The target is cytidine deaminase, an enzyme that converts cytidine to uridine.

Target sequence: MKTEHQLHIKYNVFNSLTDLPEKAQNLMKQAITTREKAYAPYSKFKVGAAVLLKNGQTFIGSNQENAAYPSGLCAERVAIYQASTQYPDEEIEMIAISGSAQDPTAHPVSPCGACRQSLSEYETKQKKLIPVYFMGAEGEIVQTESIKDLLPFLFDGSLM

The starting design is a 64-residue minibinder: MRQYELTITLDDDGGVVAILRAEDGSESQYPDTVDPNDPMDLMRVSDLAQAFALRMIPEDGARQ

The site centers on the target's N-terminal strand, Glu4 to Phe14, and the loop residues at either end. Beside it lie Arg116, Phe134, Glu140, Val142 and the stretch from Asp149 to Phe153. The binder's first strand pairs with the target strand through backbone hydrogen bonds, while its helix covers the neighboring surface.

All structures and effects described here come from computational predictions assessed at the interface, not from measurements. Each design is made from, and compared with, the best so far, called the incumbent. Mutations always refer to the binder.

## Design 1: Q3I and D38S

With Q3I and D38S, the design ranks far lower than the start. Binder Gln3, on the first strand, hydrogen-bonds to target Asn12, which an isoleucine side chain cannot do; binder loop residue Asp38 has no consistent target contact. The mutant cannot be placed reliably on the target, so its contacts are unknown, and neither mutation can be singled out.

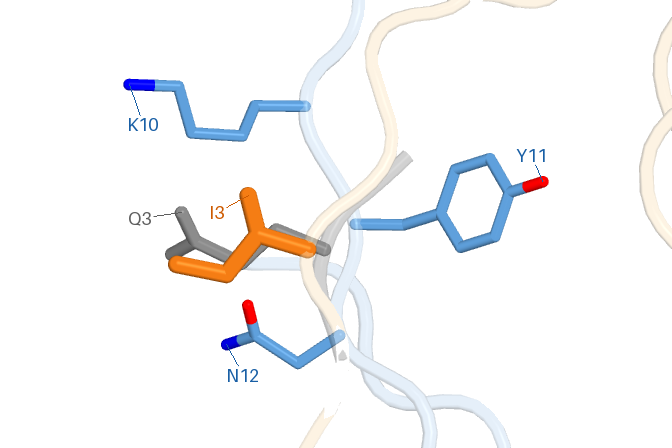
Q3I near target Lys10, Tyr11 and Asn12, with the old side chain gray, the new one orange and target residues blue. Throughout, dashed lines are the polar contacts of just the one model drawn; the text goes by what most predictions agree on, which may be fewer bonds.

## Design 2: Y4W and Q50T

Y4W and Q50T together leave the rank about unchanged. Like the tyrosine it replaces, binder Trp4 pairs its backbone with target Tyr11 and lies against Tyr11 and Val13, suggesting room for a larger ring. On the binder helix, Gln50 only grazes target Asp149, whereas Thr50 hydrogen-bonds to Arg116. Binder Leu54 also reaches target Phe134, but the starting design remains the incumbent.

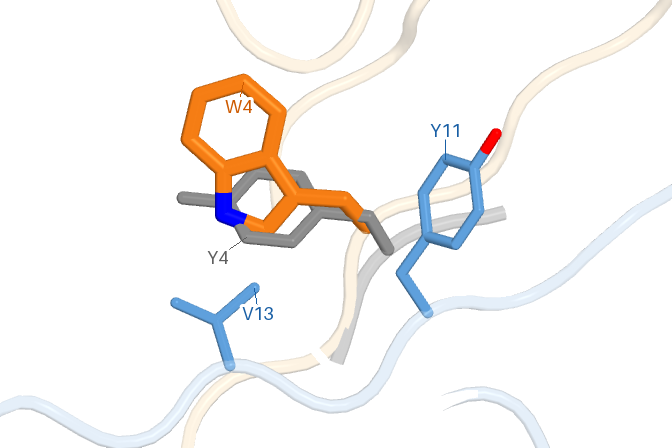
Y4W beside target Tyr11 and Val13.

## Design 3: L42P and Q64N

The combination of L42P and Q64N ranks level with the incumbent. Leu42, in the binder helix, rests against target Phe155, while Pro42 only brushes Met160. The binder's last residue stays clear of the target in both forms. The pose shifts, with binder Ile57 meeting target Pro108 and binder Ser46 leaving target Pro152, so gains and losses may offset each other. Neither mutation is kept.

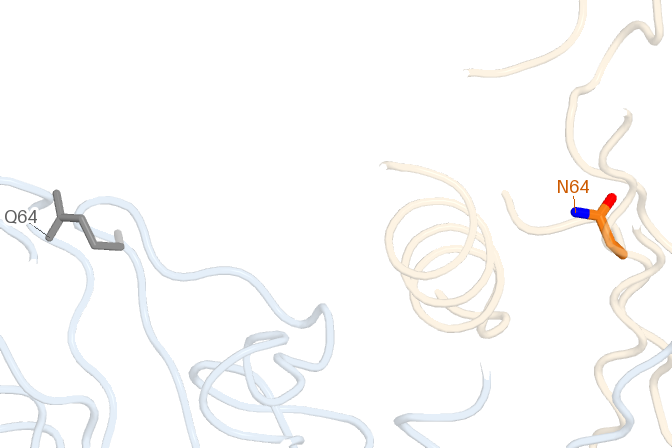
Q64N, with the old binder superimposed on the new pose and no target residue near enough to draw.

## Design 4: L10I

L10I makes no appreciable difference to the rank and is not adopted. This binder strand position keeps its backbone hydrogen bond to target His5, and isoleucine adds a contact with target Met160. The exchange of similar hydrophobic side chains appears to be tolerated.

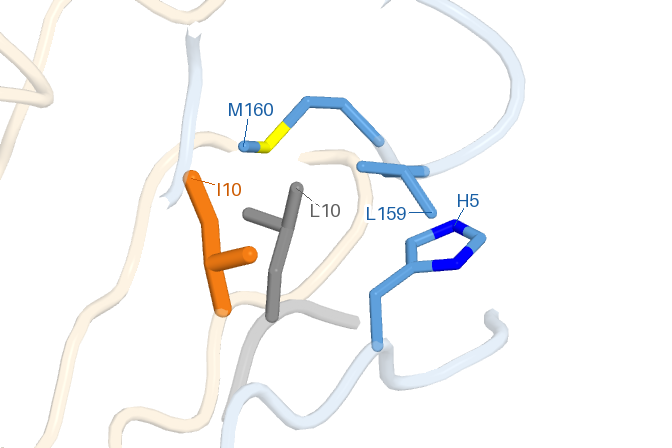
L10I among target His5, Leu159 and Met160.

## Design 5: S46T

S46T is predicted to stabilize the complex greatly, and this design becomes the incumbent. Ser46 of the binder helix touches target Pro152; threonine touches both Pro152 and Phe153. Its extra methyl group plausibly fits this nonpolar patch while the side chain stays compact. The helix also seems better seated, as binder Pro39, Leu54 and Ile57 gain contacts with target Phe155, Phe134 and Tyr11, respectively.

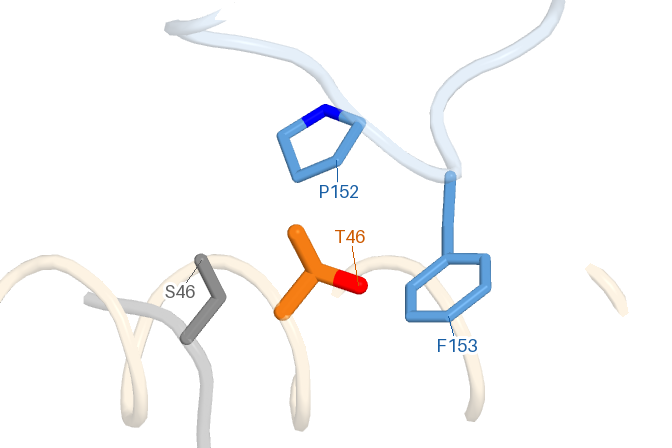
S46T against target Pro152 and Phe153.

## Design 6: G15D

After G15D, the rank is essentially the same, and the incumbent stands. Gly15, in the binder's second strand, makes no lasting target contact, and aspartate only skims target Lys2, probably too loosely for the opposite charges to matter. A hydrogen bond appears between binder Gln50 and target Arg116 without evident benefit.

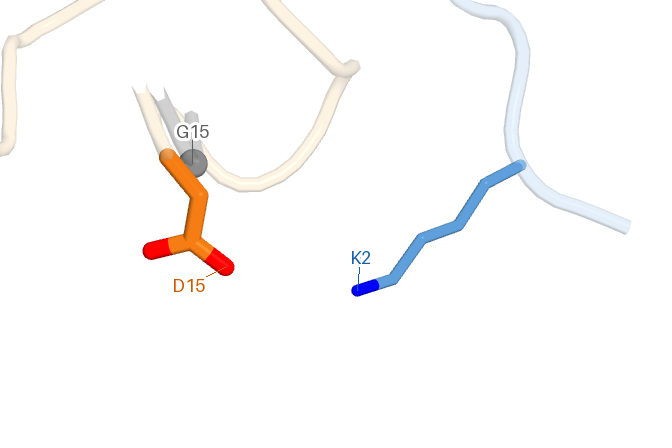
G15D near target Lys2.

## Design 7: D11Y

The D11Y design ranks lower and is set aside. Asp11, at the end of the binder's first strand, lies against target Lys2 and forms a salt bridge with it. Tyrosine gives up both interactions for a contact with target Glu4, and binder Pro39 loses target Phe155. The new contact apparently does not make up for these losses.

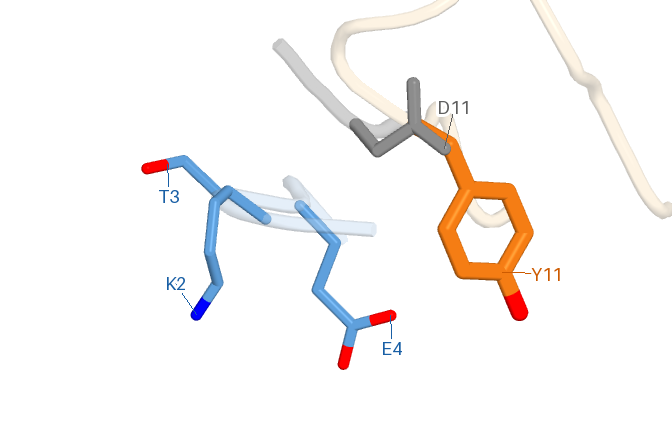
D11Y beside target Lys2, Thr3 and Glu4.

## Design 8: R2I and Y4F

Together, R2I and Y4F are predicted to destabilize the complex severely. Binder Arg2 lies against target Val13, hydrogen-bonds to Asn15 and forms a salt bridge with Glu140; isoleucine retains only the backbone pairing with Val13. Binder Phe4 keeps its backbone bond and its contact with target Val13 but no longer packs against target Tyr11.

The pose shifts, and binder Asp11 and Ile57 separate from target Lys2 and Tyr11. Losing arginine's reach and charge is a plausible cause, although the two mutations are not separated. Both are dropped.

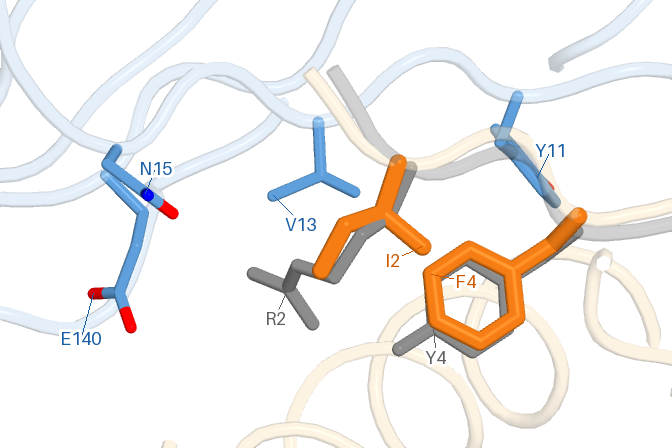
R2I and Y4F with target Tyr11, Val13, Asn15 and Glu140.

## Design 9: Q3Y

Q3Y lowers the rank and is not retained. Binder Gln3 hydrogen-bonds to target Asn12, whereas tyrosine leans against target Lys10 instead; binder Pro39 also loses target Phe155. This strand position seems better served by an amide that can pair with asparagine than by an aromatic ring.

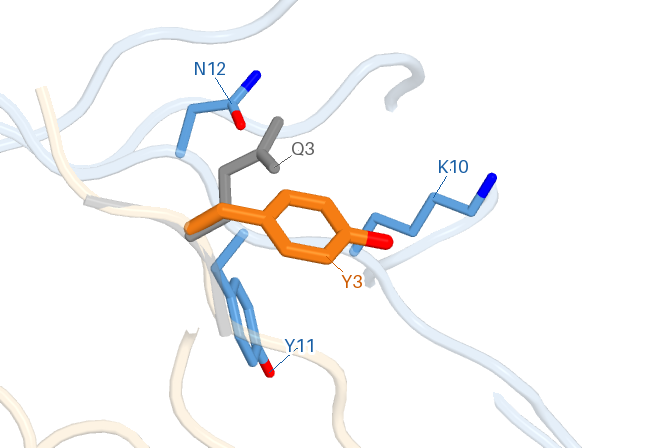
Q3Y near target Lys10, Tyr11 and Asn12.

## Design 10: Q50K and A53R

A design carrying Q50K and A53R ranks far below the incumbent, which stays. On the binder helix, Gln50 sits against target Leu150 and Pro152, and Ala53 lightly touches target Tyr11. Neither replacement holds a target contact. The pose shifts, binder Leu6 loses its packing with target Ile9 and Tyr11, and binder Pro39 leaves target Phe155. Long cationic side chains may fit poorly on this largely nonpolar surface near target Arg116, though their separate effects are unknown.

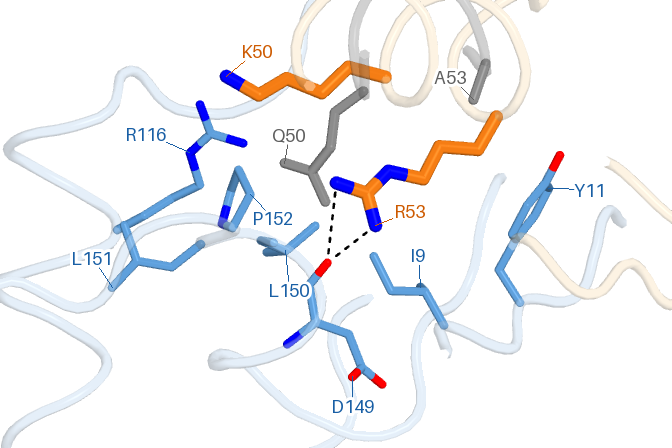
Q50K and A53R with target Ile9, Tyr11, Arg116 and Asp149 to Pro152.

## Design 11: L10I and V34A

L10I combined with V34A ranks higher, and both mutations pass into the new incumbent. Binder Ile10 preserves the backbone bond to target His5 and adds a contact with Phe153, the ring that binder Thr46 reached earlier. Binder loop position 34 has no persistent target contact as valine or alanine. The added hydrophobic contact may help, but L10I alone was neutral before S46T, so the gain cannot be assigned to either mutation.

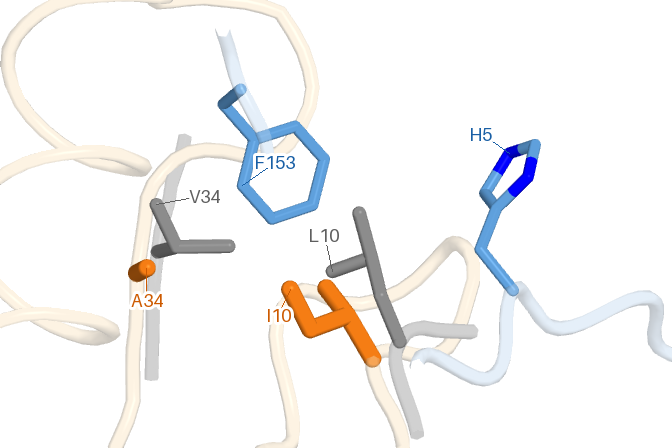
L10I and V34A, with target His5 and Phe153.

## Design 12: D11W

With D11W, the predicted stability of the complex hardly changes, and the incumbent is retained. Tryptophan forfeits binder Asp11's salt bridge but lies against target Lys2 and Glu4 and hydrogen-bonds to Glu4. Binder Asp12 now touches target Lys2, and binder Asp13 takes over the salt bridge. This compensation, absent with D11Y, may explain why the two aromatic residues fare differently.

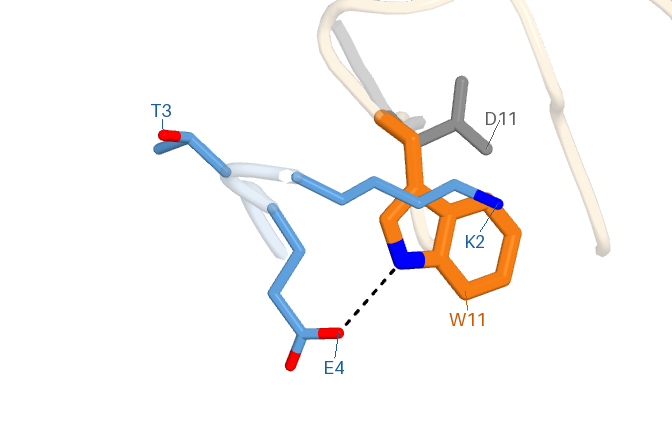
D11W beside target Lys2, Thr3 and Glu4.

## Design 13: D47K

D47K is predicted to destabilize the complex markedly and is discarded. Asp47, on the binder helix, forms a salt bridge with target Arg116. Lysine makes no sustained target contact and is probably repelled by the arginine. Binder Leu6 and Gln50 also lose target Tyr11, and binder Leu54 loses target Phe134. New contacts from binder Glu5, Ile8 and Leu20 evidently do not compensate.

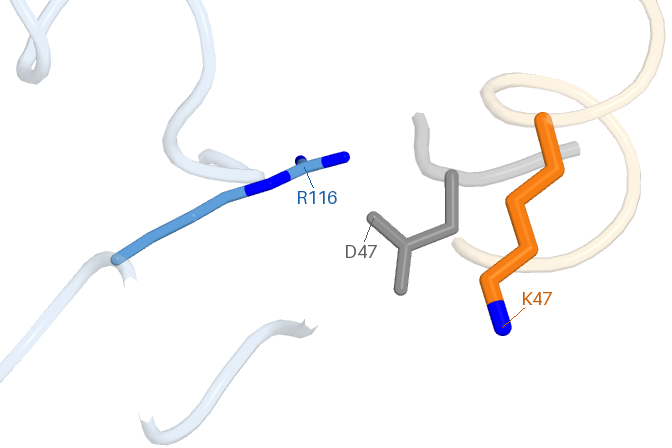
D47K opposite target Arg116.

## Design 14: I57V

The rank falls with I57V, so isoleucine stays. Ile57, late in the binder helix, reaches target Val13; valine, one carbon shorter, has no regular target contact. Binder Tyr4 also loses its packing with target Tyr11, although binder Gln50 gains a hydrogen bond to the backbone of target Asp149. Isoleucine's length seems to help close this hydrophobic cluster.

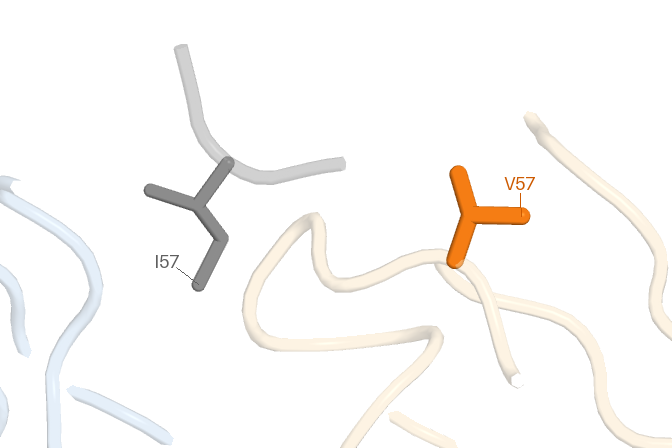
I57V, with the old binder overlaid on the new pose and no target residue close enough to show.

## Design 15: Y4I

Y4I ranks lower than the incumbent and is not carried forward. Binder Ile4 maintains the strand pairing and touches target Val13, but lacks tyrosine's side-chain contact with target Tyr11. Phenylalanine also lost that contact while tryptophan kept it, each alongside another mutation. The pattern suggests that a large ring with a polar group best spans both target residues.

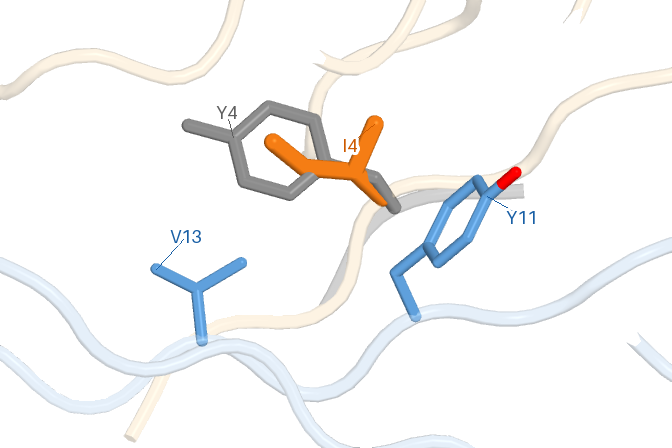
Y4I beside target Tyr11 and Val13.

## Design 16: L42R and I57P

Introducing L42R and I57P drops the rank sharply, and the incumbent stands. Binder Arg42 keeps leucine's contact with target Phe153 and also reaches Met160, hydrogen-bonding to its backbone. Binder Pro57 loses target Val13 and, lacking a backbone NH, may distort the helix. The I57V result makes position 57 a likely contributor, but a cost from arginine is not excluded.

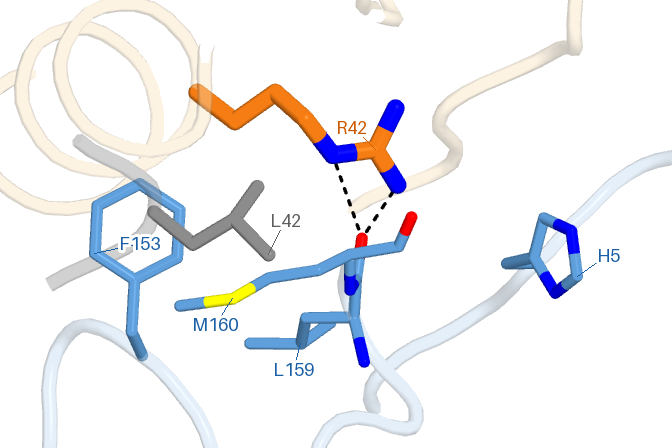
L42R among target His5, Phe153, Leu159 and Met160.

## Design 17: I8A

I8A is predicted to weaken the complex substantially and is not adopted. Binder Ala8 keeps the backbone bond to target Leu7 and even gains a contact with it, while binder Met43 meets target Gly113. However, the flanking binder residues Thr7 and Thr9 lose hydrogen bonds to target His8 and Gln6. Isoleucine favors strand conformations more than alanine does, so it may hold this segment in shape.

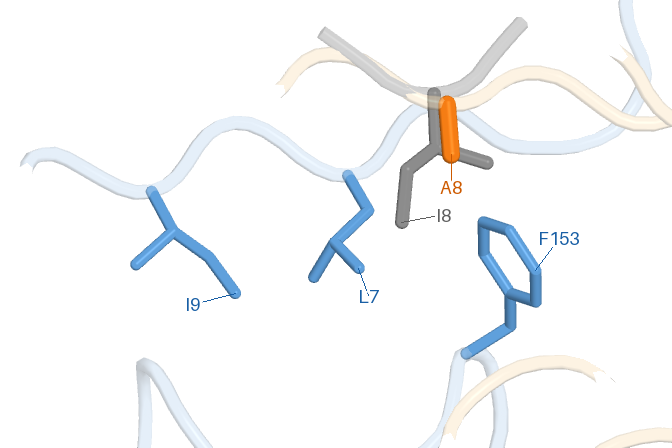
I8A near target Leu7, Ile9 and Phe153.

## Design 18: P58A

The P58A design ranks higher and becomes the incumbent. Proline and alanine at this binder helix position both make only glancing contact with target Glu140, so the contacts do not explain the gain. Alanine restores a backbone NH and may allow a more regular helix next to binder Ile57.

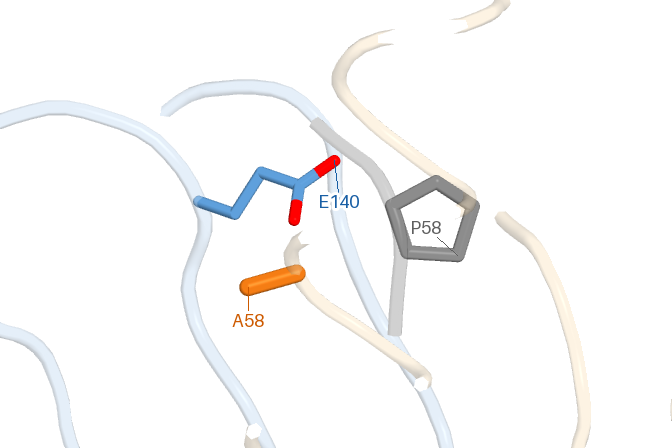
P58A near target Glu140.

## Design 19: V16L and T46E

V16L with T46E ranks lower, leaving the incumbent in place. Position 16, in the binder's second strand, stays away from the target in both forms. Binder Glu46 touches target Pro152 as threonine does. Binder Tyr4 loses its packing with target Tyr11, while binder Asp13 gains a contact with target Lys2. A carboxylate may suit the nonpolar patch poorly, but an effect of V16L within the binder is also possible.

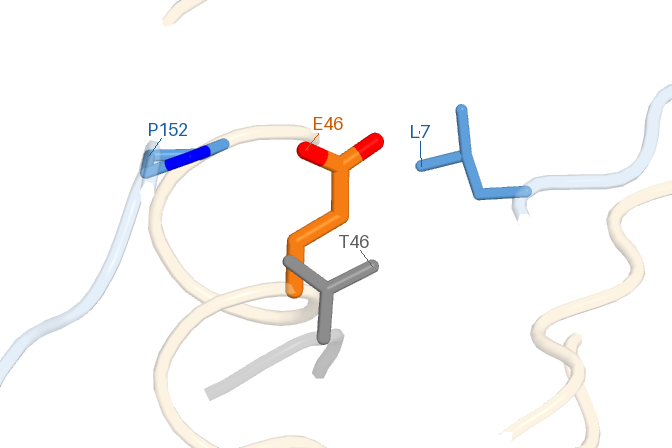
T46E near target Leu7 and Pro152.

## The resulting design

Design 18 is the best overall and ranks far higher than the start, with a confidently predicted interface. It carries L10I, V34A, S46T and P58A.

Final sequence: MRQYELTITIDDDGGVVAILRAEDGSESQYPDTADPNDPMDLMRVTDLAQAFALRMIAEDGARQ

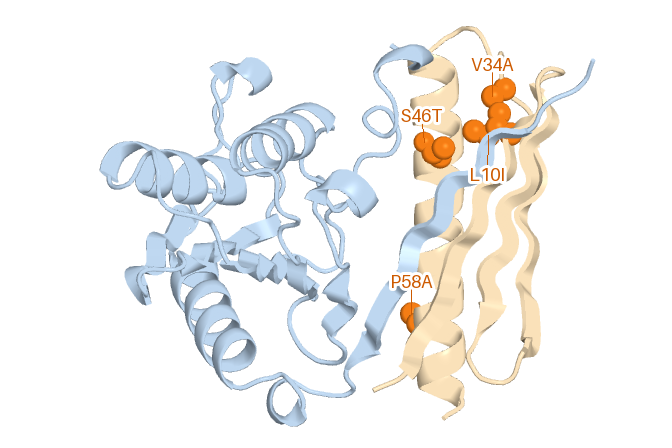
The whole final complex, with the target pale blue, the binder pale orange and side chains that differ from the start as orange spheres.

## What the target asks of a binder

The predictions favor a binder strand paired with the target from Thr3 to Val13, using the backbone at binder positions 2, 4, 6, 8, 10 and 12. Along it, they favor Arg2 facing target Asn15 and Glu140, Gln3 facing target Asn12, and tyrosine, or perhaps tryptophan, at position 4 across target Tyr11 and Val13. Binder Leu6 covers target Ile9 and Tyr11, and isoleucine at position 8 appears to support the hydrogen bonds of the threonines on either side. An acidic residue at binder position 11 or 13 complements target Lys2.

On the binder helix, the predictions favor compact Thr46 against target Pro152, acidic Asp47 opposite target Arg116, and neutral Gln50 near target Tyr11. Hydrophobic Leu54 and Ile57 cover target Tyr11, Val13, Phe134 and Val142, and alanine is preferred to proline at binder position 58.

The predictions disfavor a positive charge at binder position 47, tyrosine at 3 or 11, and smaller side chains at 4, 8 or 57. On evidence from paired mutations only, they also argue against removing Arg2 or introducing long cationic residues at 50 and 53, glutamate at 46, or proline at 57.